Q: How does a small helical binder grip a site that mixes histidines and an arginine with aromatic rings, acidic side chains and exposed loop backbone? The target is a HIT domain-containing protein from Hyphomicrobiales, and the design is a 74-residue minibinder.

Target sequence: MKTEGCAHCAGLNEDRLFEGPDLRVVLVHDTGFDGWCRVIWNDHVSELTDLDQSRRRAVLDAVIAVETALRAELDPWKINIASLGTGAPHLHFHIIPRFEDDPTFPDPVWLEPRRPSTRRLPDGFKERIRRQLAAALGADAA

Starting design: DEAFKKRIQSLGPEEILVAFRKSKSPDESKKLEIIIEVLEERLNDPAYAGLAPSYQQLIKMYEEYKAEKAAAAQ

Structure prediction before any mutation:
Amino acid sequence: MKTEGCAHCAGLNEDRLFEGPDLRVVLVHDTGFDGWCRVIWNDHVSELTDLDQSRRRAVLDAVIAVETALRAELDPWKINIASLGTGAPHLHFHIIPRFEDDPTFPDPVWLEPRRPSTRRLPDGFKERIRRQLAAALGADAA
Amino acid sequence: DEAFKKRIQSLGPEEILVAFRKSKSPDESKKLEIIIEVLEERLNDPAYAGLAPSYQQLIKMYEEYKAEKAAAAQ
Repeated sequence: MKTEGCAHCAGLNEDRLFEGPDLRVVLVHDTGFDGWCRVIWNDHVSELTDLDQSRRRAVLDAVIAVETALRAELDPWKINIASLGTGAPHLHFHIIPRFEDDPTFPDPVWLEPRRPSTRRLPDGFKERIRRQLAAALGADAA
Repeated sequence: DEAFKKRIQSLGPEEILVAFRKSKSPDESKKLEIIIEVLEERLNDPAYAGLAPSYQQLIKMYEEYKAEKAAAAQ
């Protein structure tokens, strides 16, 4: 059910890599950090501790599945994982592949860029990630 | 560009900040204008009322950027 004032509830124009009954995975575009994924709890829930234990495990399993897939596909220098939400208090995680030549390395992605973005995702990236997430998280991807 | 606007519409406040910072250059002024258009549409939508301070801060950053560029051009 869509709720007031929340882009994550609205989910407008999302490029979804996985869709489950409780959570989804979205590929984020136009930030200059290719491969940036978001894991989003579908209902408007603010904190991890608002979920019971099995649901907390489900969202963290999804975060792990995304990191695993991104490492296999992109071989980044490091993965950054963040759950913020001071701009949008709807439970979500950012999973961001980091490279030494990315726009802000070694700074967080939210600081001023030091260099242009030069990376492009490999051909077939989305299809391979979708298959990996479906295998790891279940058949609800369709 | 309509495709770009649709992609920006998919961004939350934390991601749209990064898109804004990426687009701060003279060659990207049209992209910045589209980003601001999306933010202003969100500010005028009652469904987004709870997020207005975040979007107002980004619009303020854009106004400061424009003022800085105007001053540097002198």

A: It has to satisfy the polar groups it covers while fitting the nonpolar surfaces between them. All structures here, and all effects on binding, are computed rather than measured. Each step changes the binder and is compared with the template, the best design so far.

Q: What does S25F do, in helix 2?

A: Predicted affinity falls sharply. The serine has no stable contact with the target, yet with phenylalanine the binder cannot be placed reliably. The contacts don't explain this, though the ring may be too bulky here.

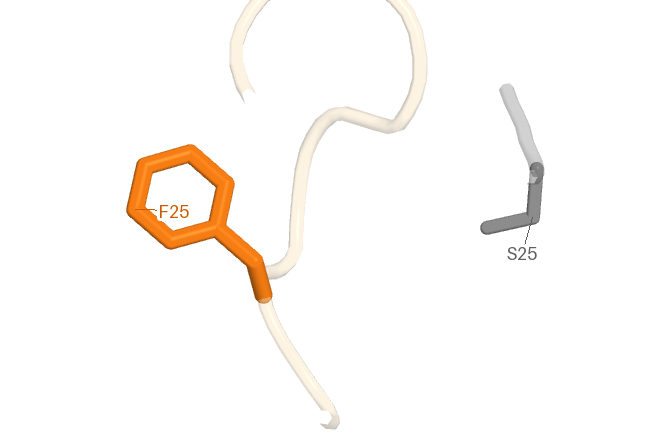
S25F, with the old side chain gray and the new one orange; target residues, blue in these close-ups, are too distant to appear here. Each close-up shows one of several predicted models, with close polar atoms joined by dashes; the text goes by what most predictions agree on, which may be fewer bonds.

Q: And E15D with L17Y and A47K?

A: There is a large fall in predicted affinity, and no dependable binding arrangement emerges. In the template, E15 forms a salt bridge with target R38, L17 rests on target W110, and A47 shares a backbone hydrogen bond with target G5. Disturbing any of these could be responsible.

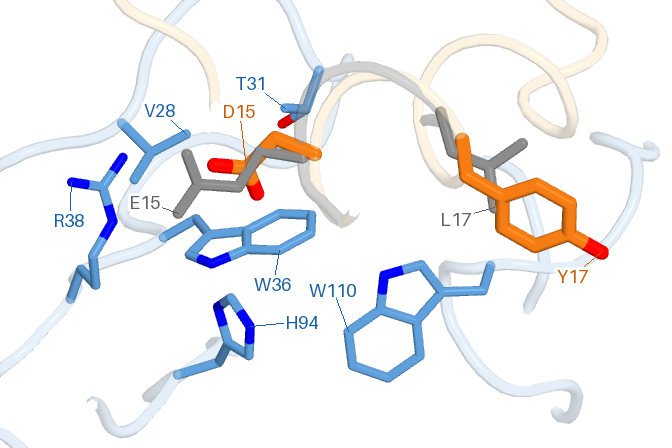
E15D and L17Y near target V28, W36, R38, H94 and W110.

Q: What about L11Y, E15F and A47L?

A: Predicted affinity falls steeply, leaving the binder's position uncertain. Phenylalanine cannot replace the glutamate's charge pairing with target R38, which is a plausible cause, but the two loop changes may also contribute.

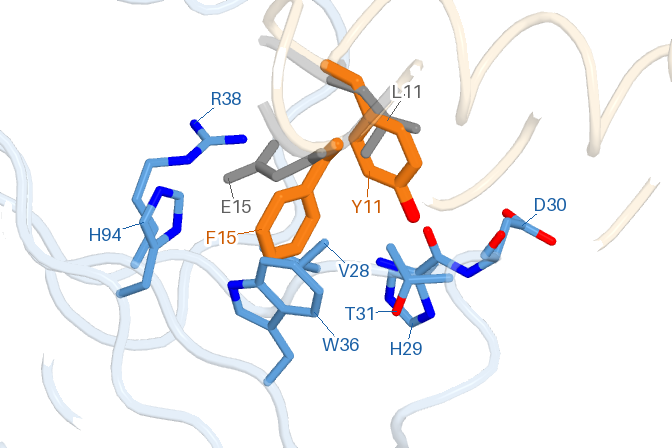
E15F and L11Y beside target V28, H29, W36, R38 and H94.

Q: How do F4M, V18A and A49Q fare?

A: Predicted affinity falls, and the model settles on no clear complex. Binder V18, in helix 2, nestles among target T31, F33, W36, V109 and W110. Alanine would probably underfill this largely hydrophobic pocket, although the step doesn't isolate it.

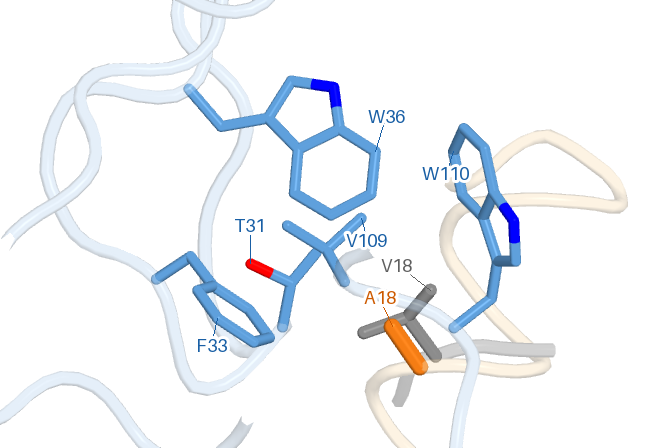
V18A among target T31, F33, W36, V109 and W110.

Q: What happens with P26E, in helix 2?

A: Predicted affinity rises, and the change joins the template. Neither residue holds a lasting contact with the target, but the binder's neighbouring S25 now lies against target P113. Removing proline may let this end of the helix sit more comfortably.

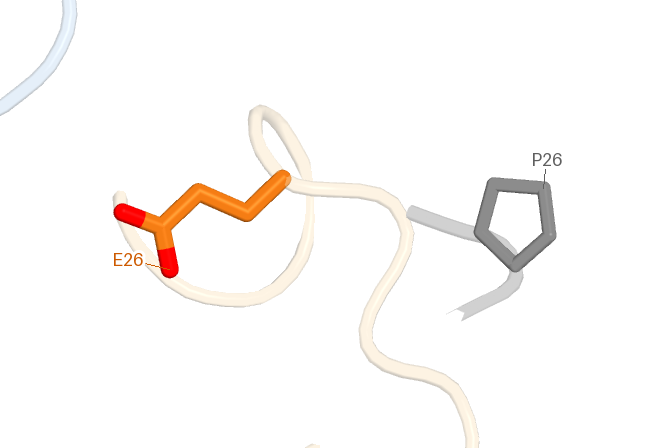
P26E, with no target residue near enough to draw.

Q: And F4N, in helix 1?

A: It brings a rise in predicted affinity and is kept. The phenylalanine leans on target D30, while asparagine makes no regular contact. Binder I8 now meets D30, and binder E26 reaches target P116 and the S117 backbone, though the binder's R7 and R21 lose some packing. A nonpolar ring may be a poor neighbour for that aspartate.

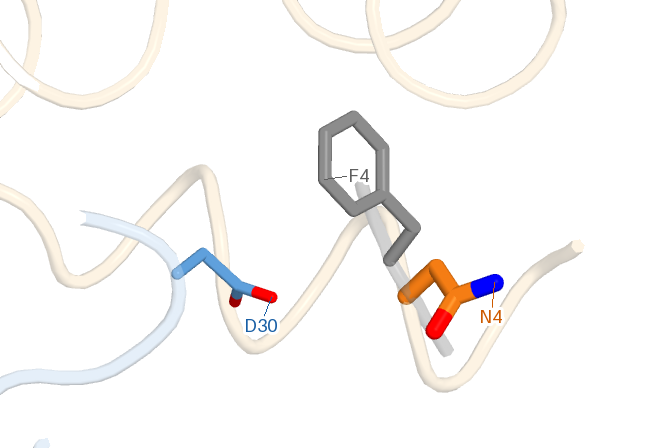
F4N beside target D30.

Q: What comes of K6W, R7A and P13V?

A: Predicted affinity falls a long way, with no trustworthy placement of the binder. In the template, K6 touches target N13, R7 forms a salt bridge with target D30, and P13 sits against target G87 and A88. Alanine cannot keep that bridge, but its share of the loss is unknown.

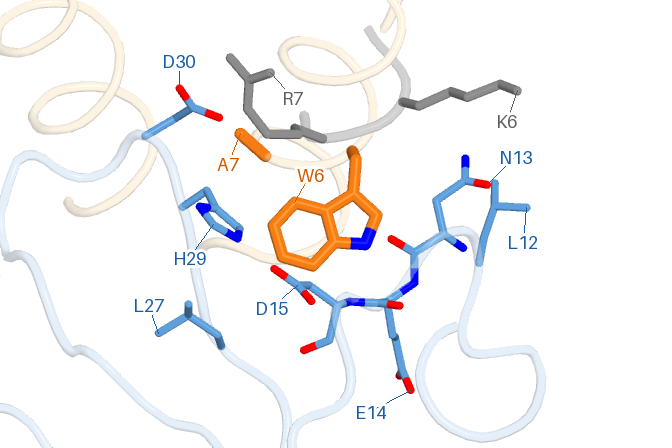
K6W and R7A near target L12, N13, H29 and D30.

Q: How about Q9E, G12D and P13A?

A: Predicted affinity stays about level, so the template is unchanged. Binder E9 keeps the glutamine's contacts with target L12 and N13. The new loop aspartate pairs with target R38 and touches target H8, while the alanine loses the proline's contact with target A88. Gain and loss may cancel.

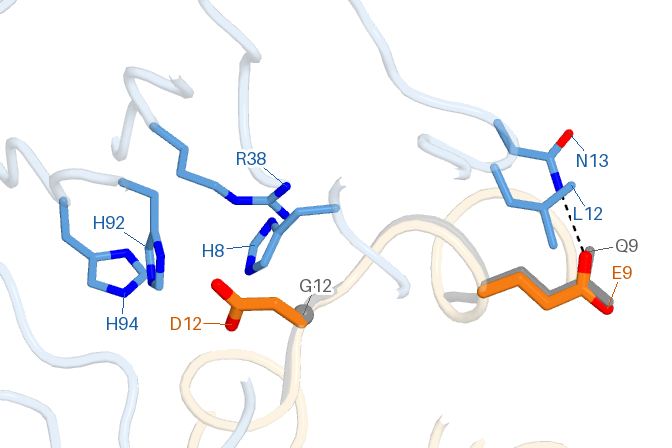
G12D and Q9E with target H8, L12, N13 and R38.

Q: What does E15N do by itself?

A: Predicted affinity falls. The glutamate lies against target V28, W36 and H94 and pairs with R38, whereas asparagine retains only V28. Being shorter and neutral, it seems to lack both the reach and the charge for this pocket.

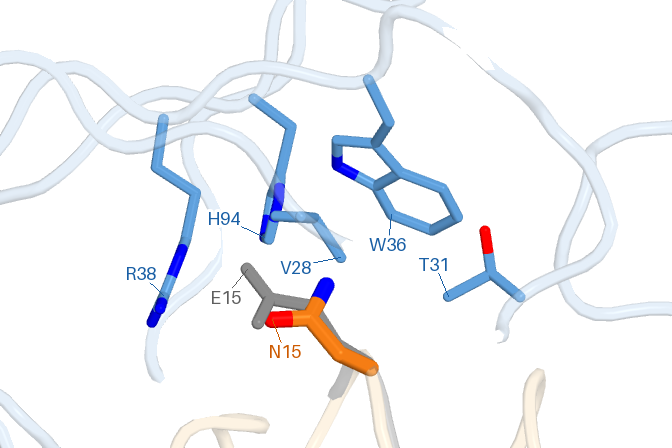
E15N facing target V28, W36, R38 and H94.

Q: And S23Y, L51D and P53A together?

A: Predicted affinity rises, and all three enter the template. The tyrosine in helix 2 reaches target D30 and hydrogen-bonds to it, where serine had no steady partner. In helix 4, the aspartate trades leucine's contact with target G87 for packing against C6 and a hydrogen bond to the A7 backbone. Binder position 53 stays off the interface. The binder's E14 also gains hydrogen bonds to the backbone of target T86 and G87. No single change can take the credit.

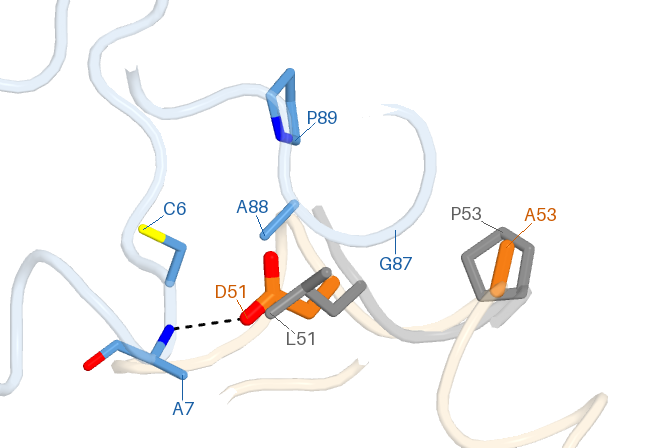
L51D and P53A, shown with target C6, A7, G87, A88 and P89.

Q: What about S25I?

A: Predicted affinity falls heavily, and the bound position becomes unclear. In this template the serine rests against target P113. Since phenylalanine also fares badly here, the position probably needs something small or polar.

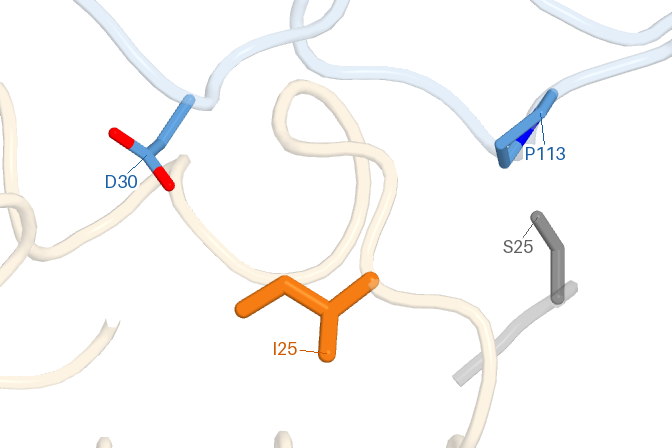
S25I with target D30 and P113.

Q: How do P13A, Y23H and D51S turn out?

A: The fall in predicted affinity is large. Histidine preserves the tyrosine's contacts with target D30, but alanine loses target A88, and serine leaves target C6 and A7 for the G87 backbone. Binder R7 also loses its salt bridge to D30, although binder K31 gains one. The cost may be spread across these shifts.

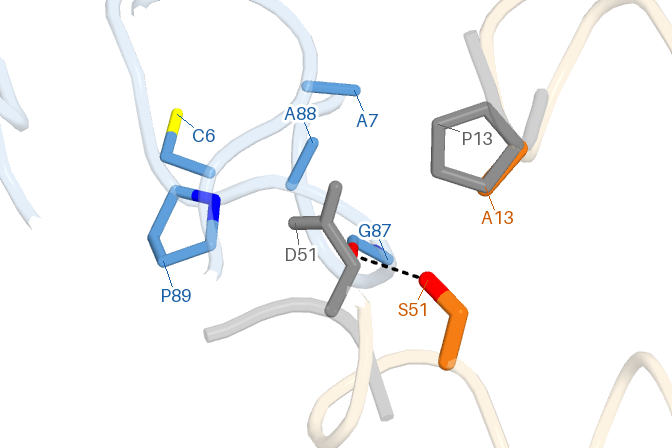
D51S and P13A near target C6, A7, G87 and A88.

Q: And three leucines, P13L, R21L and Y48L?

A: Predicted affinity falls. Binder R21 hydrogen-bonds to the target's W110 backbone, pairs with E112 and touches P113, while leucine meets only target L111. Position 48 loses target C6 and A10, and position 13 loses target A88. Each substitution gives something up, so the cause is unresolved.

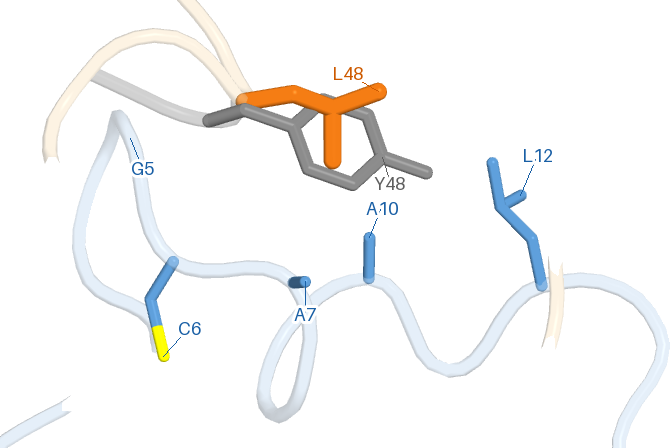
Y48L beside target C6, A7 and A10.

Q: What is the effect of E15Q?

A: Predicted affinity falls sharply. Glutamine still fits against target V28, W36 and R38 and hydrogen-bonds to H94, but the salt bridge is gone. With size nearly unchanged, this points to the negative charge. The contacts don't explain why it costs more than asparagine did on an earlier template.

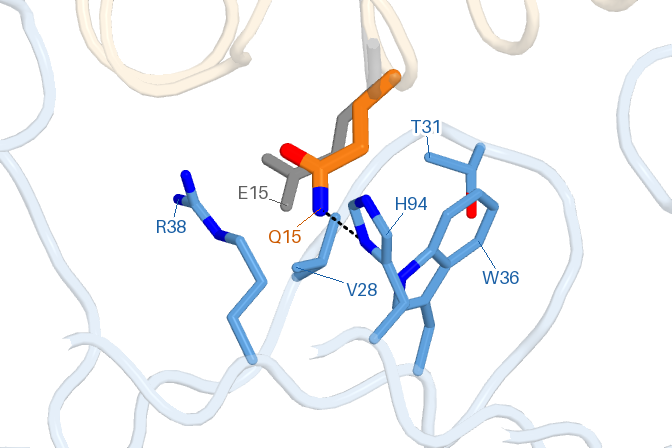
E15Q among target V28, W36, R38 and H94.

Q: And Y48V, in the loop before helix 4?

A: With valine, predicted affinity falls. Tyrosine spans target C6, A7 and A10, while valine misses A10, and binder D51 also loses its contact with C6. The long ring appears to cover this patch better and may help position its neighbours.

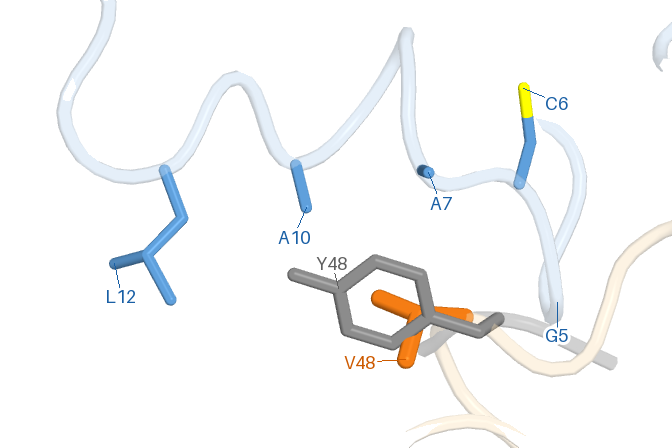
Y48V next to target C6, A7 and A10.

Q: What do R42Y, Y48S and A49L give?

A: A fall in predicted affinity. Serine abandons the tyrosine's patch and only grazes target G5. Binder positions 42 and 49 hardly engage the target before or after, so losing the ring at 48 is the likeliest cause, though it isn't isolated.

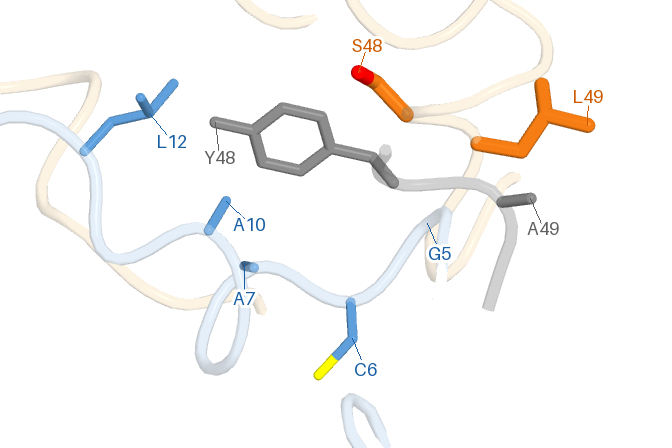
Y48S and A49L with target G5, C6, A7 and A10.

Q: How about E15D, Y48F and D51L?

A: Predicted affinity falls far below the template's. Aspartate keeps the salt bridge to target R38 but loses the packing against V28, W36 and H94, suggesting that charge alone is insufficient. However, phenylalanine retains only target A7, leucine shifts to target G87, and binder E14 loses hydrogen bonds to target G85, T86 and H92, so the cause may be shared.

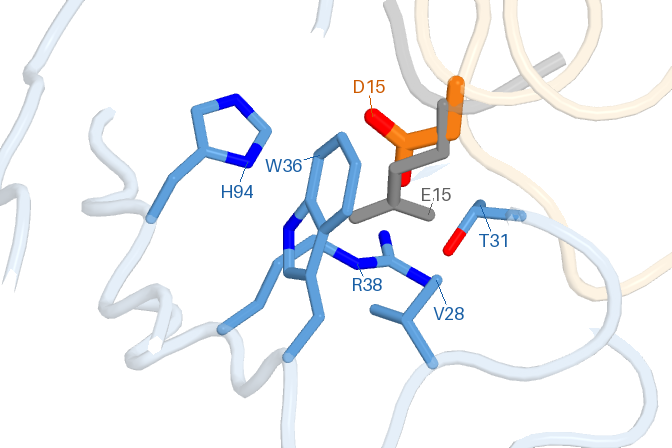
E15D facing target V28, W36, R38 and H94.

Q: What does D51W do?

A: Predicted affinity falls. Tryptophan lies on target G87 and A88, giving up the aspartate's hold on C6 and A7. Binder P13 loses its own contacts with G87 and A88, so the large ring may be displacing it.

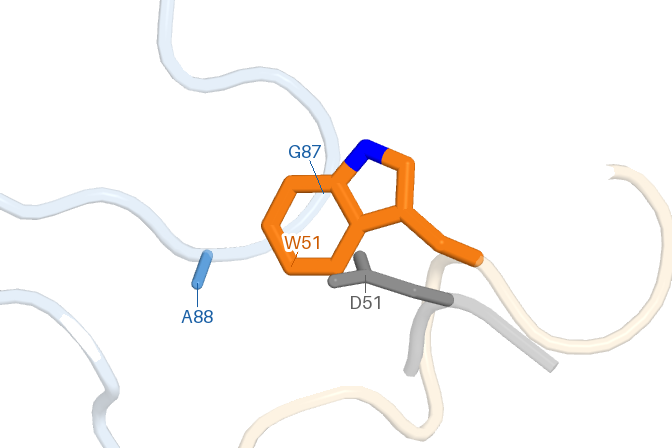
D51W against target G87 and A88.

Q: Which design is best overall?

A: The template carrying F4N, S23Y, P26E, L51D and P53A. Its predicted affinity is far above the starting design's, and its interface is modelled with confidence.

Final design: DEANKKRIQSLGPEEILVAFRKYKSEDESKKLEIIIEVLEERLNDPAYAGDAASYQQLIKMYEEYKAEKAAAAQ

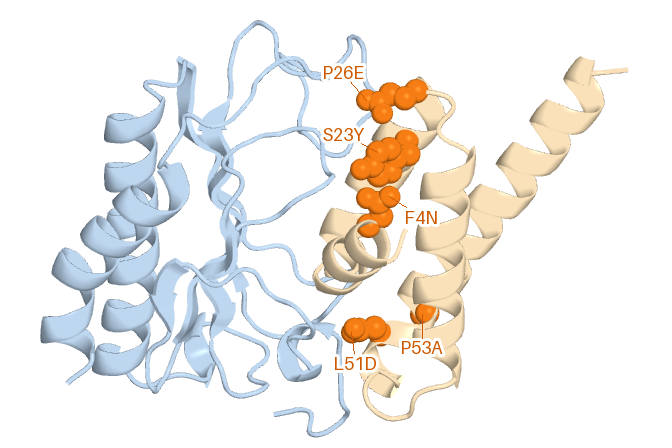
The final complex, with the target pale blue, the binder pale orange and side chains that differ from the start as orange spheres.

Q: So what does this target want from a binder?

A: The predictions favor an interface centred on helix 2. The clearest preference is glutamate at 15, with the charge to pair with target R38 and the length to reach W36 and H94. Beside it, binder E14 bonds to target H92, H94 and the G85 to G87 backbone, V18 fills the hydrophobic pocket, and R21 pairs with target E112. Those roles rest mainly on modelled contacts, since none is tested alone.

Around that core, the predictions favor tyrosine at 48 and aspartate at 51 against target C6 and A7, and polar partners for target D30, such as binder R7 and Y23. They prefer asparagine to phenylalanine at 4, and glutamate to proline at 26. The changes to avoid are neutralizing or shortening residue 15, shrinking residue 48, and putting bulky hydrophobic side chains at 25 or 51.